The binder covered a mixed surface on a nuclear transport factor 2 family protein from Shewanella: a helical stretch with exposed hydrophobic side chains, the neighbouring strands with several basic residues, and the loop that ends the target chain.

Target sequence: MKNITVMALFFPLTATTAENRFEFHATDNLDPVFLEQCKAFRNALDNGNLETIKSFTDPDFYAHPGLTTALRKLVQGYRKEVDKPGYQQTSFSLAKLANPDRAHVRILYEFDAGKGHGNSGCTFKRIKGKSWGIMPGS

Starting design, a 90-residue minibinder: SVEELSEDMLKEIEEVKDENPEAIAKVLKKHKKSTDNEEFKSEIRLALDFVFGAFGFFYDDDDDFVFLDGNNDMDLDSLVEFLIALFRDQ

Computed backbone of the complex, before any changes:
Amino acid sequence: MKNITVMALFFPLTATTAENRFEFHATDNLDPVFLEQCKAFRNALDNGNLETIKSFTDPDFYAHPGLTTALRKLVQGYRKEVDKPGYQQTSFSLAKLANPDRAHVRILYEFDAGKGHGNSGCTFKRIKGKSWGIMPGS
Amino acid sequence: SVEELSEDMLKEIEEVKDENPEAIAKVLKKHKKSTDNEEFKSEIRLALDFVFGAFGFFYDDDDDFVFLDGNNDMDLDSLVEFLIALFRDQ
């Protein structure tokens, strides 16, 4: 969606963050939404886009006074993997969970021409019973 | 204050940081259960969300948590530096 600011005409502020949380509807198939959200979140995390990272998370973290400094350190930690030669993500899959207020997308990746492997992921939680957000350390 | 309350917890986290992320989560959970300070509880809940997000596990019921196949793209030293920054930059 190129024009979040256009759709946010009711948000005339130079809002630095579009909301990337989404509502759950009992009849929806949410598998594609979880996968798309996780891909977008991991791209933001891998590129150090702190405002975009915040937009996926529980709003309580927006108000935390140390969040920006802490996220900077977190992003640098992830660079150790992303910067490995030949790093590429090879699959995304939704894990089935017993708790209906949780969801997890598992990400597999490889590096060094497939000689190294790893995994990452996105853990989603229900926020106040109405929307989904990503746990920010994902 | 939250900063004062967190000092003992952060010391305990430093003591277990070379074990595994579950040990860190257990220290956080212990301090969450033992305090009657609602602001400190709230900060610990946020910290637990980071730990669970970073290592691929989550709460299953209220105070319990369930392990998944863990994420392994974050090291424990980086997580501890993050937690220190989170509680001391209040």

Every structure and every change in binding described here was computed, not measured. Each trial altered the current lead, the best design up to that point. Substitutions always refer to the binder, and the target's residues are marked as such.

## Trial 1: positions 49, 54 and 74

Applied to the starting design, D to Y at position 49, A to Y at 54 and M to L at 74 were predicted to disfavor binding. D49 had formed a salt bridge with target K125, A54 had met target G137, and M74 had rested against target L74 and Y78. The variant could not be placed reliably, leaving the cause open.

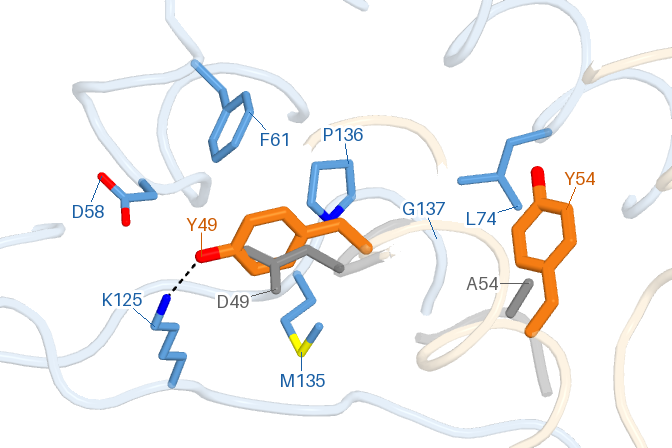
D49Y and A54Y near target F61, K125 and G137, with old side chains gray, new ones orange and target residues blue. Dashes in these pictures mark polar contacts in a single prediction; the description keeps to bonds found in a majority of the models.

## Trial 2: positions 46, 50 and 68

The variant with L to I at position 46, F to R at 50 and L to N at 68 was expected to bind far less tightly than the current lead. No dependable binding arrangement emerged. F50 had lain against target F61, L74, P136 and G137, probably a poor setting for a charge, but L46 and L68 had also made nonpolar contacts.

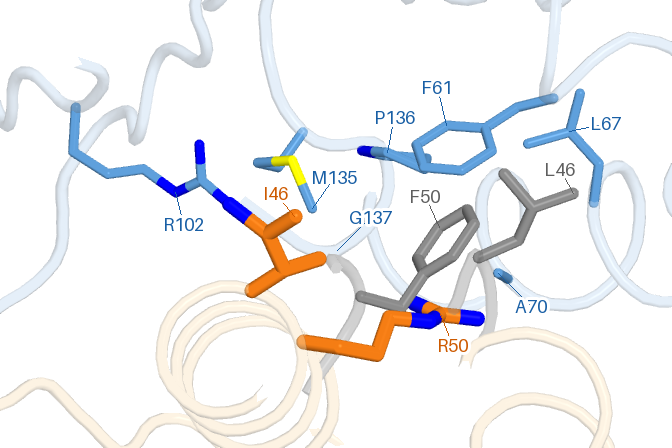
F50R and L46I near target F61, L67 and P136.

## Trial 3: positions 49, 72 and 81

D to Y at position 49, N to R at 72 and E to Q at 81 were together classed as reducing predicted affinity. The binder's placement was again uncertain. N72 and E81 had only grazed the target, which made the removal of D49's charge a suspect, though an unproven one.

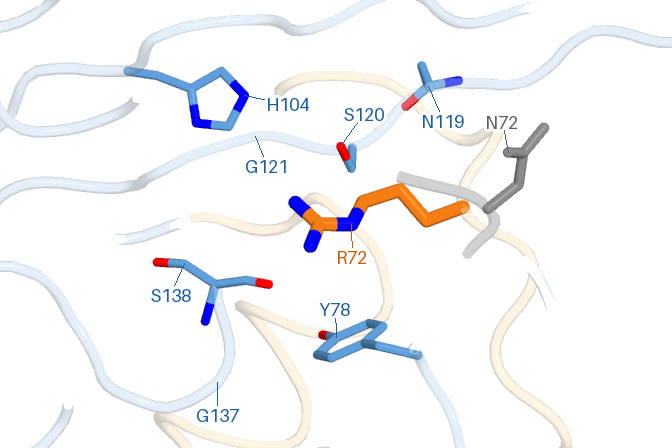
N72R near target H104, N119 and S120.

## Trial 4: position 61

D to T at position 61 was predicted to be binding-neutral and was not kept. The aspartate had no consistent partner and the threonine merely brushed target N99, so this loop position seemed peripheral.

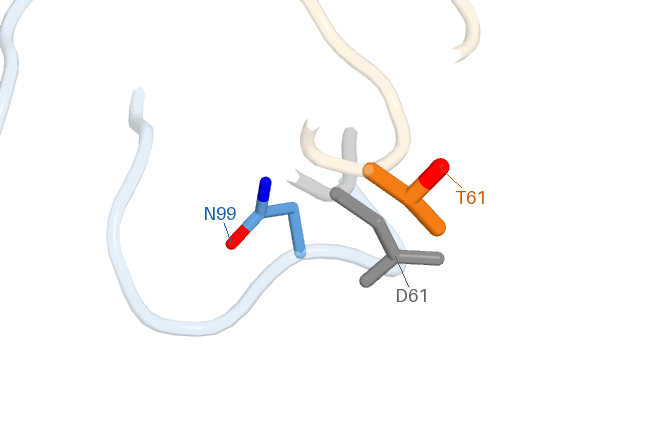
D61T beside target N99.

## Trial 5: position 54

Taken alone, A to Q at position 54 was expected to tighten binding, and the variant became the current lead. Like alanine, glutamine made a backbone-to-backbone hydrogen bond with target G137. The binder shifted, however, bringing R45 against target F61 and L46 against target G66 and L67, while D73 lost its salt bridge with target R42. The gain may have come from this reseating.

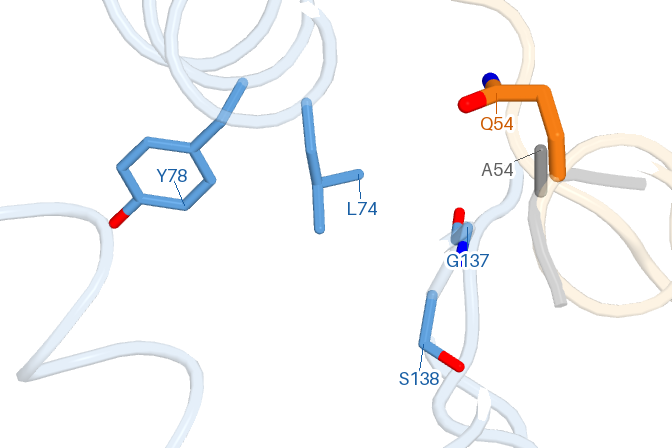
A54Q near target L74, Y78 and G137.

## Trial 6: positions 53, 69 and 70

G to T at position 53, D to G at 69 and G to T at 70 were classed as sharply reducing predicted affinity. The variant found no convincing placement. G53 had sat close to target M135 and G137, D69 had paired with target R106, and G70's backbone had hydrogen-bonded to target N119. Glycine allows close approaches and unusual turns, so either threonine might have interfered.

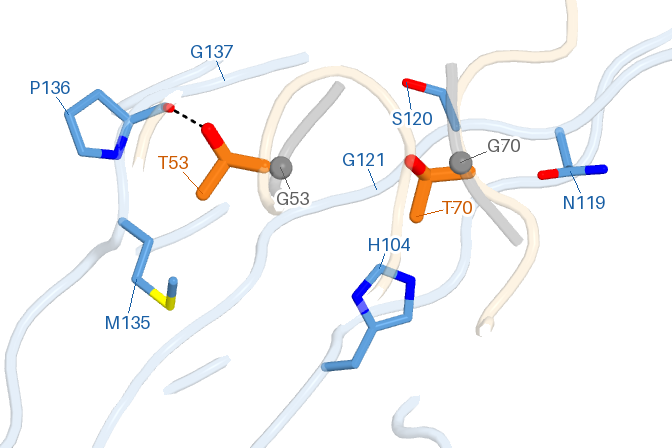
G53T and G70T near target N119, M135 and G137.

## Trial 7: positions 54, 71 and 73

Applied together, Q to F at position 54, N to S at 71 and D to F at 73 strongly disfavored binding in the prediction. Both rings found partners, F54 at target L74 and F73 at target Y78, E81 and S120. But N71 had hydrogen-bonded to target R42 and the backbone of target G121, G137 and S138, whereas the shorter serine only skimmed target N119. The added nonpolar contact perhaps could not repay that loss.

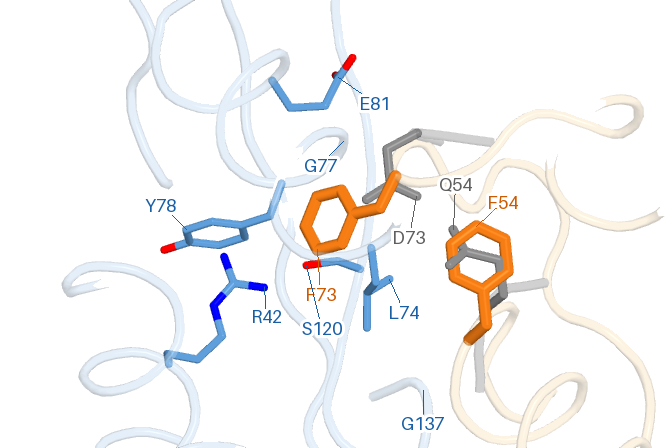
D73F and Q54F near target L74, Y78 and E81.

## Trial 8: position 82

On its own, F to V at position 82 was expected to bind more tightly, and it was carried forward. Phenylalanine had lain against target T69 and A70, while valine settled among target A70, K73 and L74. F50 also reached target L71, and D73 recovered its salt bridge with target R42. The compact side chain plausibly let the helices fit together better.

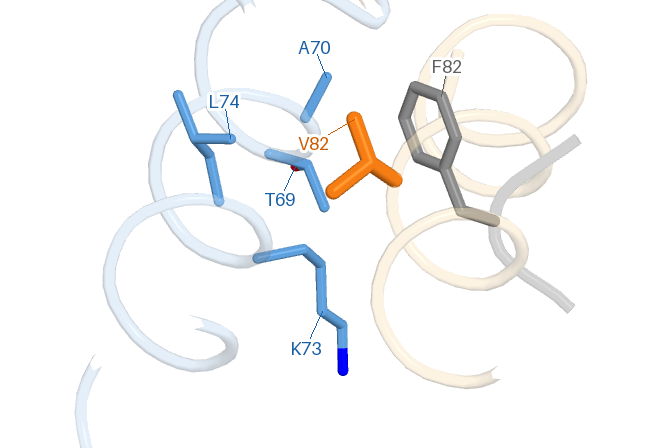
F82V beside target T69, A70, K73 and L74.

## Trial 9: position 81

E to D at position 81 was classed as greatly reducing predicted affinity. Aspartate actually made firmer contact with target K73 than glutamate had, although V82 left target A70. The contacts did not explain so large a drop.

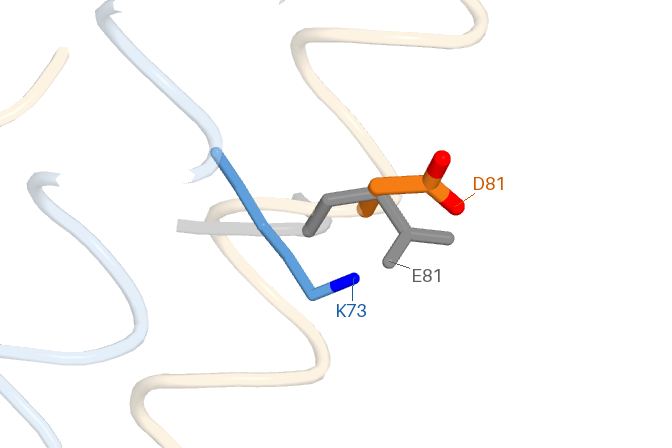
E81D beside target K73.

## Trial 10: position 69

Applied to the current lead, D to E at position 69 was computed to be binding-neutral and was set aside. The longer acid formed a salt bridge with target R106, which aspartate had scarcely reached, while L68 lost touch with target L97. An extra ion pair does not guarantee a gain, since both charges give up favorable contact with water.

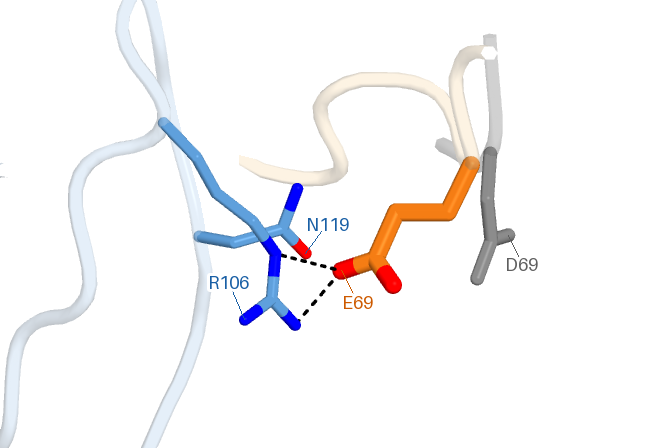
D69E near target R106 and N119.

## Trial 11: positions 49, 50 and 71

The variant with D to Y at position 49, F to P at 50 and N to T at 71 was expected to bind much less tightly. It had no trustworthy placement. The substitutions removed the acid facing target K125, the ring against target L71 and P136, and the asparagine bonded to target G121. Proline could also have disrupted the helix.

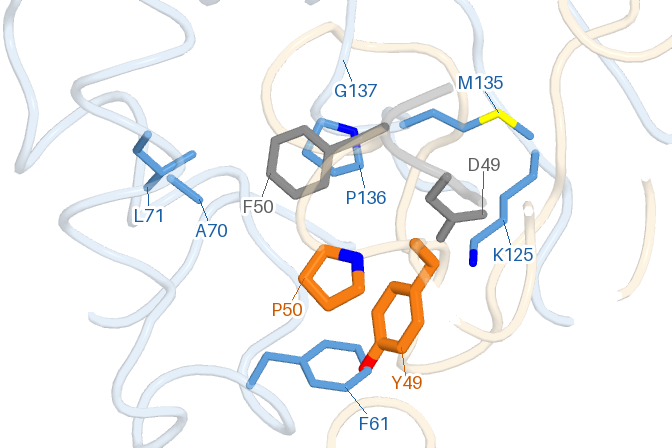
F50P and D49Y near target L71, K125 and P136, with the variant laid onto the earlier design's pose.

## Trial 12: positions 58, 68 and 69

F to L at position 58, L to F at 68 and D to E at 69 were classed as enhancing predicted affinity, and all three entered the current lead. F68 kept the contact with target L97 but not H104, positions 58 and 69 still touched the target only lightly, and Y59 newly leaned on target R102. E69 had been neutral alone, which pointed toward the other substitutions or the combination, but the contacts offered little explanation.

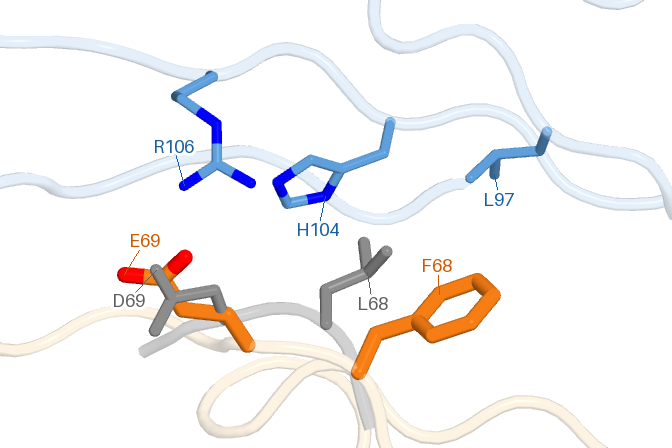
D69E and L68F near target L97, H104 and R106.

## Trial 13: position 46

L to V at position 46 was binding-neutral in the prediction, so leucine stayed. Valine held on to target F61 but no longer reached target H64 or L67, suggesting that this extra reach was dispensable.

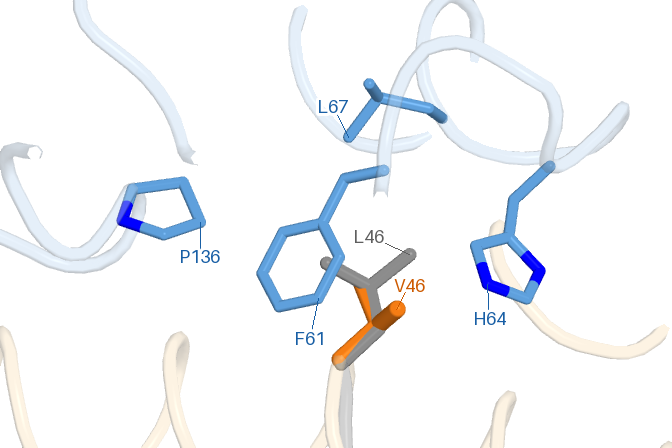
L46V near target F61, H64 and L67.

## Trial 14: position 49

Taken alone, D to Q at position 49 was expected to weaken binding greatly. Aspartate had paired with target K125 while lying against target F61, M135 and P136, and uncharged glutamine retained only P136. The binder shifted, and Q54 and N72 lost hydrogen bonds that they had by now formed with target Y78 and N119, respectively. The short acid apparently helped hold the whole arrangement in place.

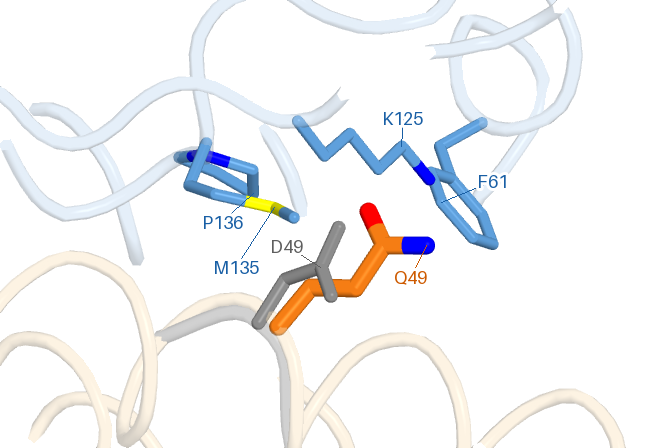
D49Q near target F61, K125, M135 and P136.

## Trial 15: positions 69, 70 and 73

E to L at position 69, G to L at 70 and D to N at 73 were classed as steeply reducing predicted affinity. L69 met target H104, and L70 preserved the backbone bond to target N119. N73 lost aspartate's salt bridge with target R42 and its close contact with target Y78, E81, Y109 and S120. The hydrogen bond from Q54 to target Y78 also went. No single substitution could be blamed.

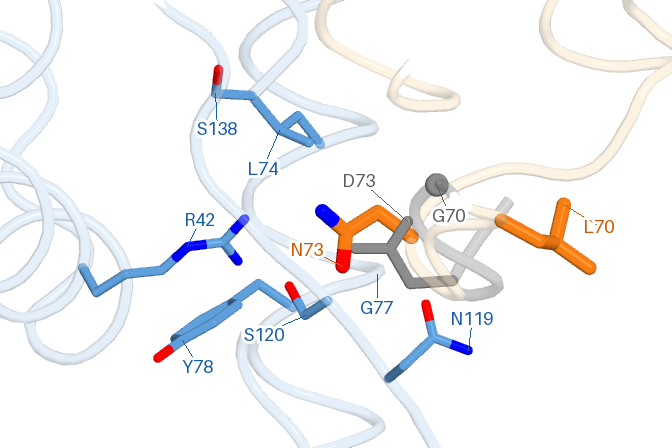
D73N and G70L near target R42, Y78 and N119, with the old binder laid onto the new pose.

## Trial 16: position 73

Applied to the current lead, D to M at position 73 was predicted to be binding-neutral and was not adopted. Methionine gave up the salt bridge with target R42 but stayed against target Y78, E81, Y109 and S120, while E69 paired with target R106. A snug fit here may therefore have mattered more than charge.

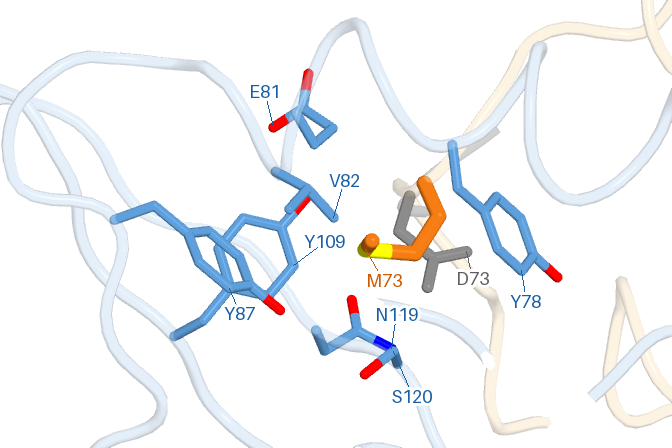
D73M near target Y78, E81, Y109 and S120.

## Trial 17: position 53

By itself, G to N at position 53 was expected to bind far less tightly. Glycine had lightly touched target T123, M135, G137 and S138, and with asparagine no reliable complex was modelled. There was probably no room for a side chain, which would also fit the threonine in trial 6.

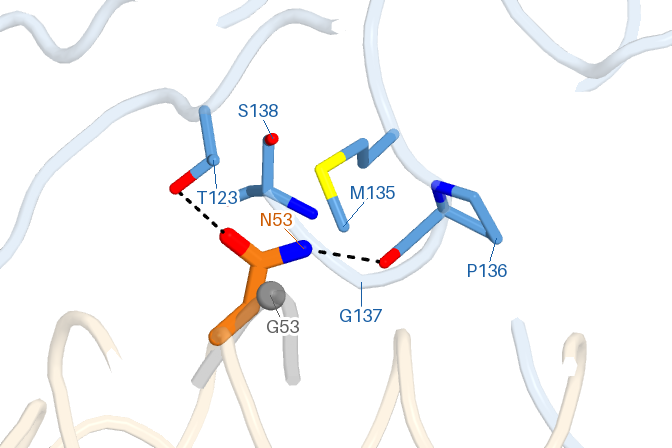
G53N near target T123, M135, G137 and S138.

## Trial 18: positions 49, 78 and 85

D to E at position 49, S to E at 78 and A to G at 85 were classed as greatly reducing predicted affinity. E49 kept the salt bridge with target K125 but lost target P136, E78 only grazed target K80, and G85 lost alanine's contact with target T69. Keeping the charge at 49 was not enough in this combination, although glycine might also have loosened its helix.

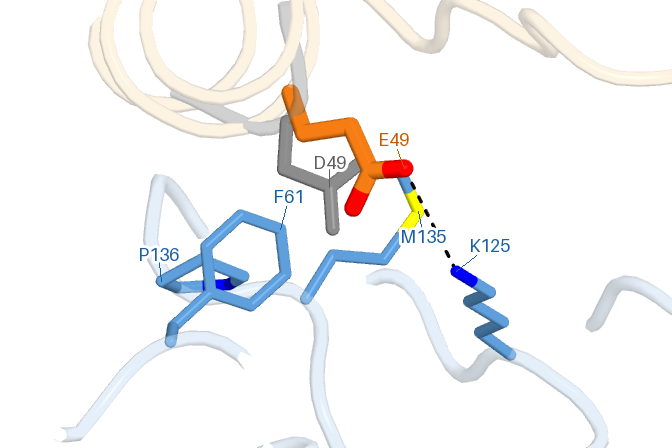
D49E near target F61, K125, M135 and P136.

## Trial 19: position 82

V to L at position 82 was predicted to disfavor binding. Leucine met the same target residues as valine, A70, K73 and L74, but the hydrogen bonds from Q54 to target Y78 and from N72 to target N119 were lost. Like the original phenylalanine, it may have been too bulky for the best fit.

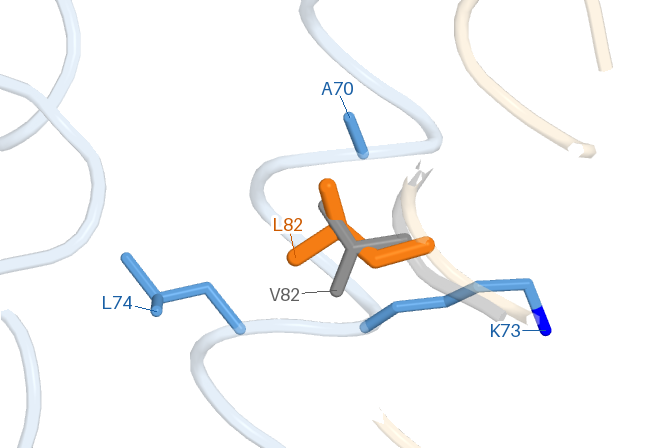
V82L beside target A70, K73 and L74.

## The final design

The best design came from trial 12 and combined Q54, L58, F68, E69 and V82. It was predicted to bind far better than the start, with a confidently modelled interface.

Final sequence: SVEELSEDMLKEIEEVKDENPEAIAKVLKKHKKSTDNEEFKSEIRLALDFVFGQFGFLYDDDDDFVFFEGNNDMDLDSLVEVLIALFRDQ

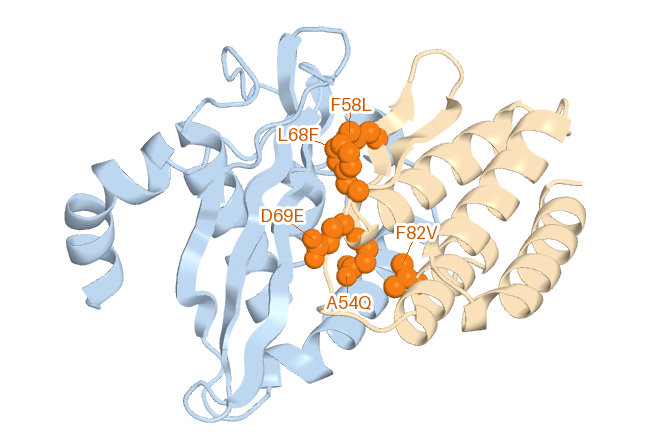
The whole final complex, with the target pale blue, the binder pale orange and side chains that differ from the start as orange spheres.

## What this target wants

The predictions favor a binder helix laid closely along the target's terminal loop, with aspartate at 49 facing target K125, glycine at 53, and glutamine at 54, which finally hydrogen-bonded to target Y78. They also favor nonpolar contact with the target's helical stretch. Position 46 accepted leucine or valine against target F61, and valine did better than either larger residue at 82. F50 lay against target L67, A70, L71 and P136, though it was never changed alone.

In the binder's loop, the favored design used G70, N71 and N72 to hydrogen-bond with target N119 and G121, and set F68 against target L97. Position 73 accepted aspartate or methionine against target Y78 and Y109.

The predictions argue against adding a side chain at 53, removing the charge at 49, enlarging V82 or shortening E81. They also caution against judging a substitution by its own new contacts, since an added salt bridge brought no gain and added aromatic contacts accompanied a large loss.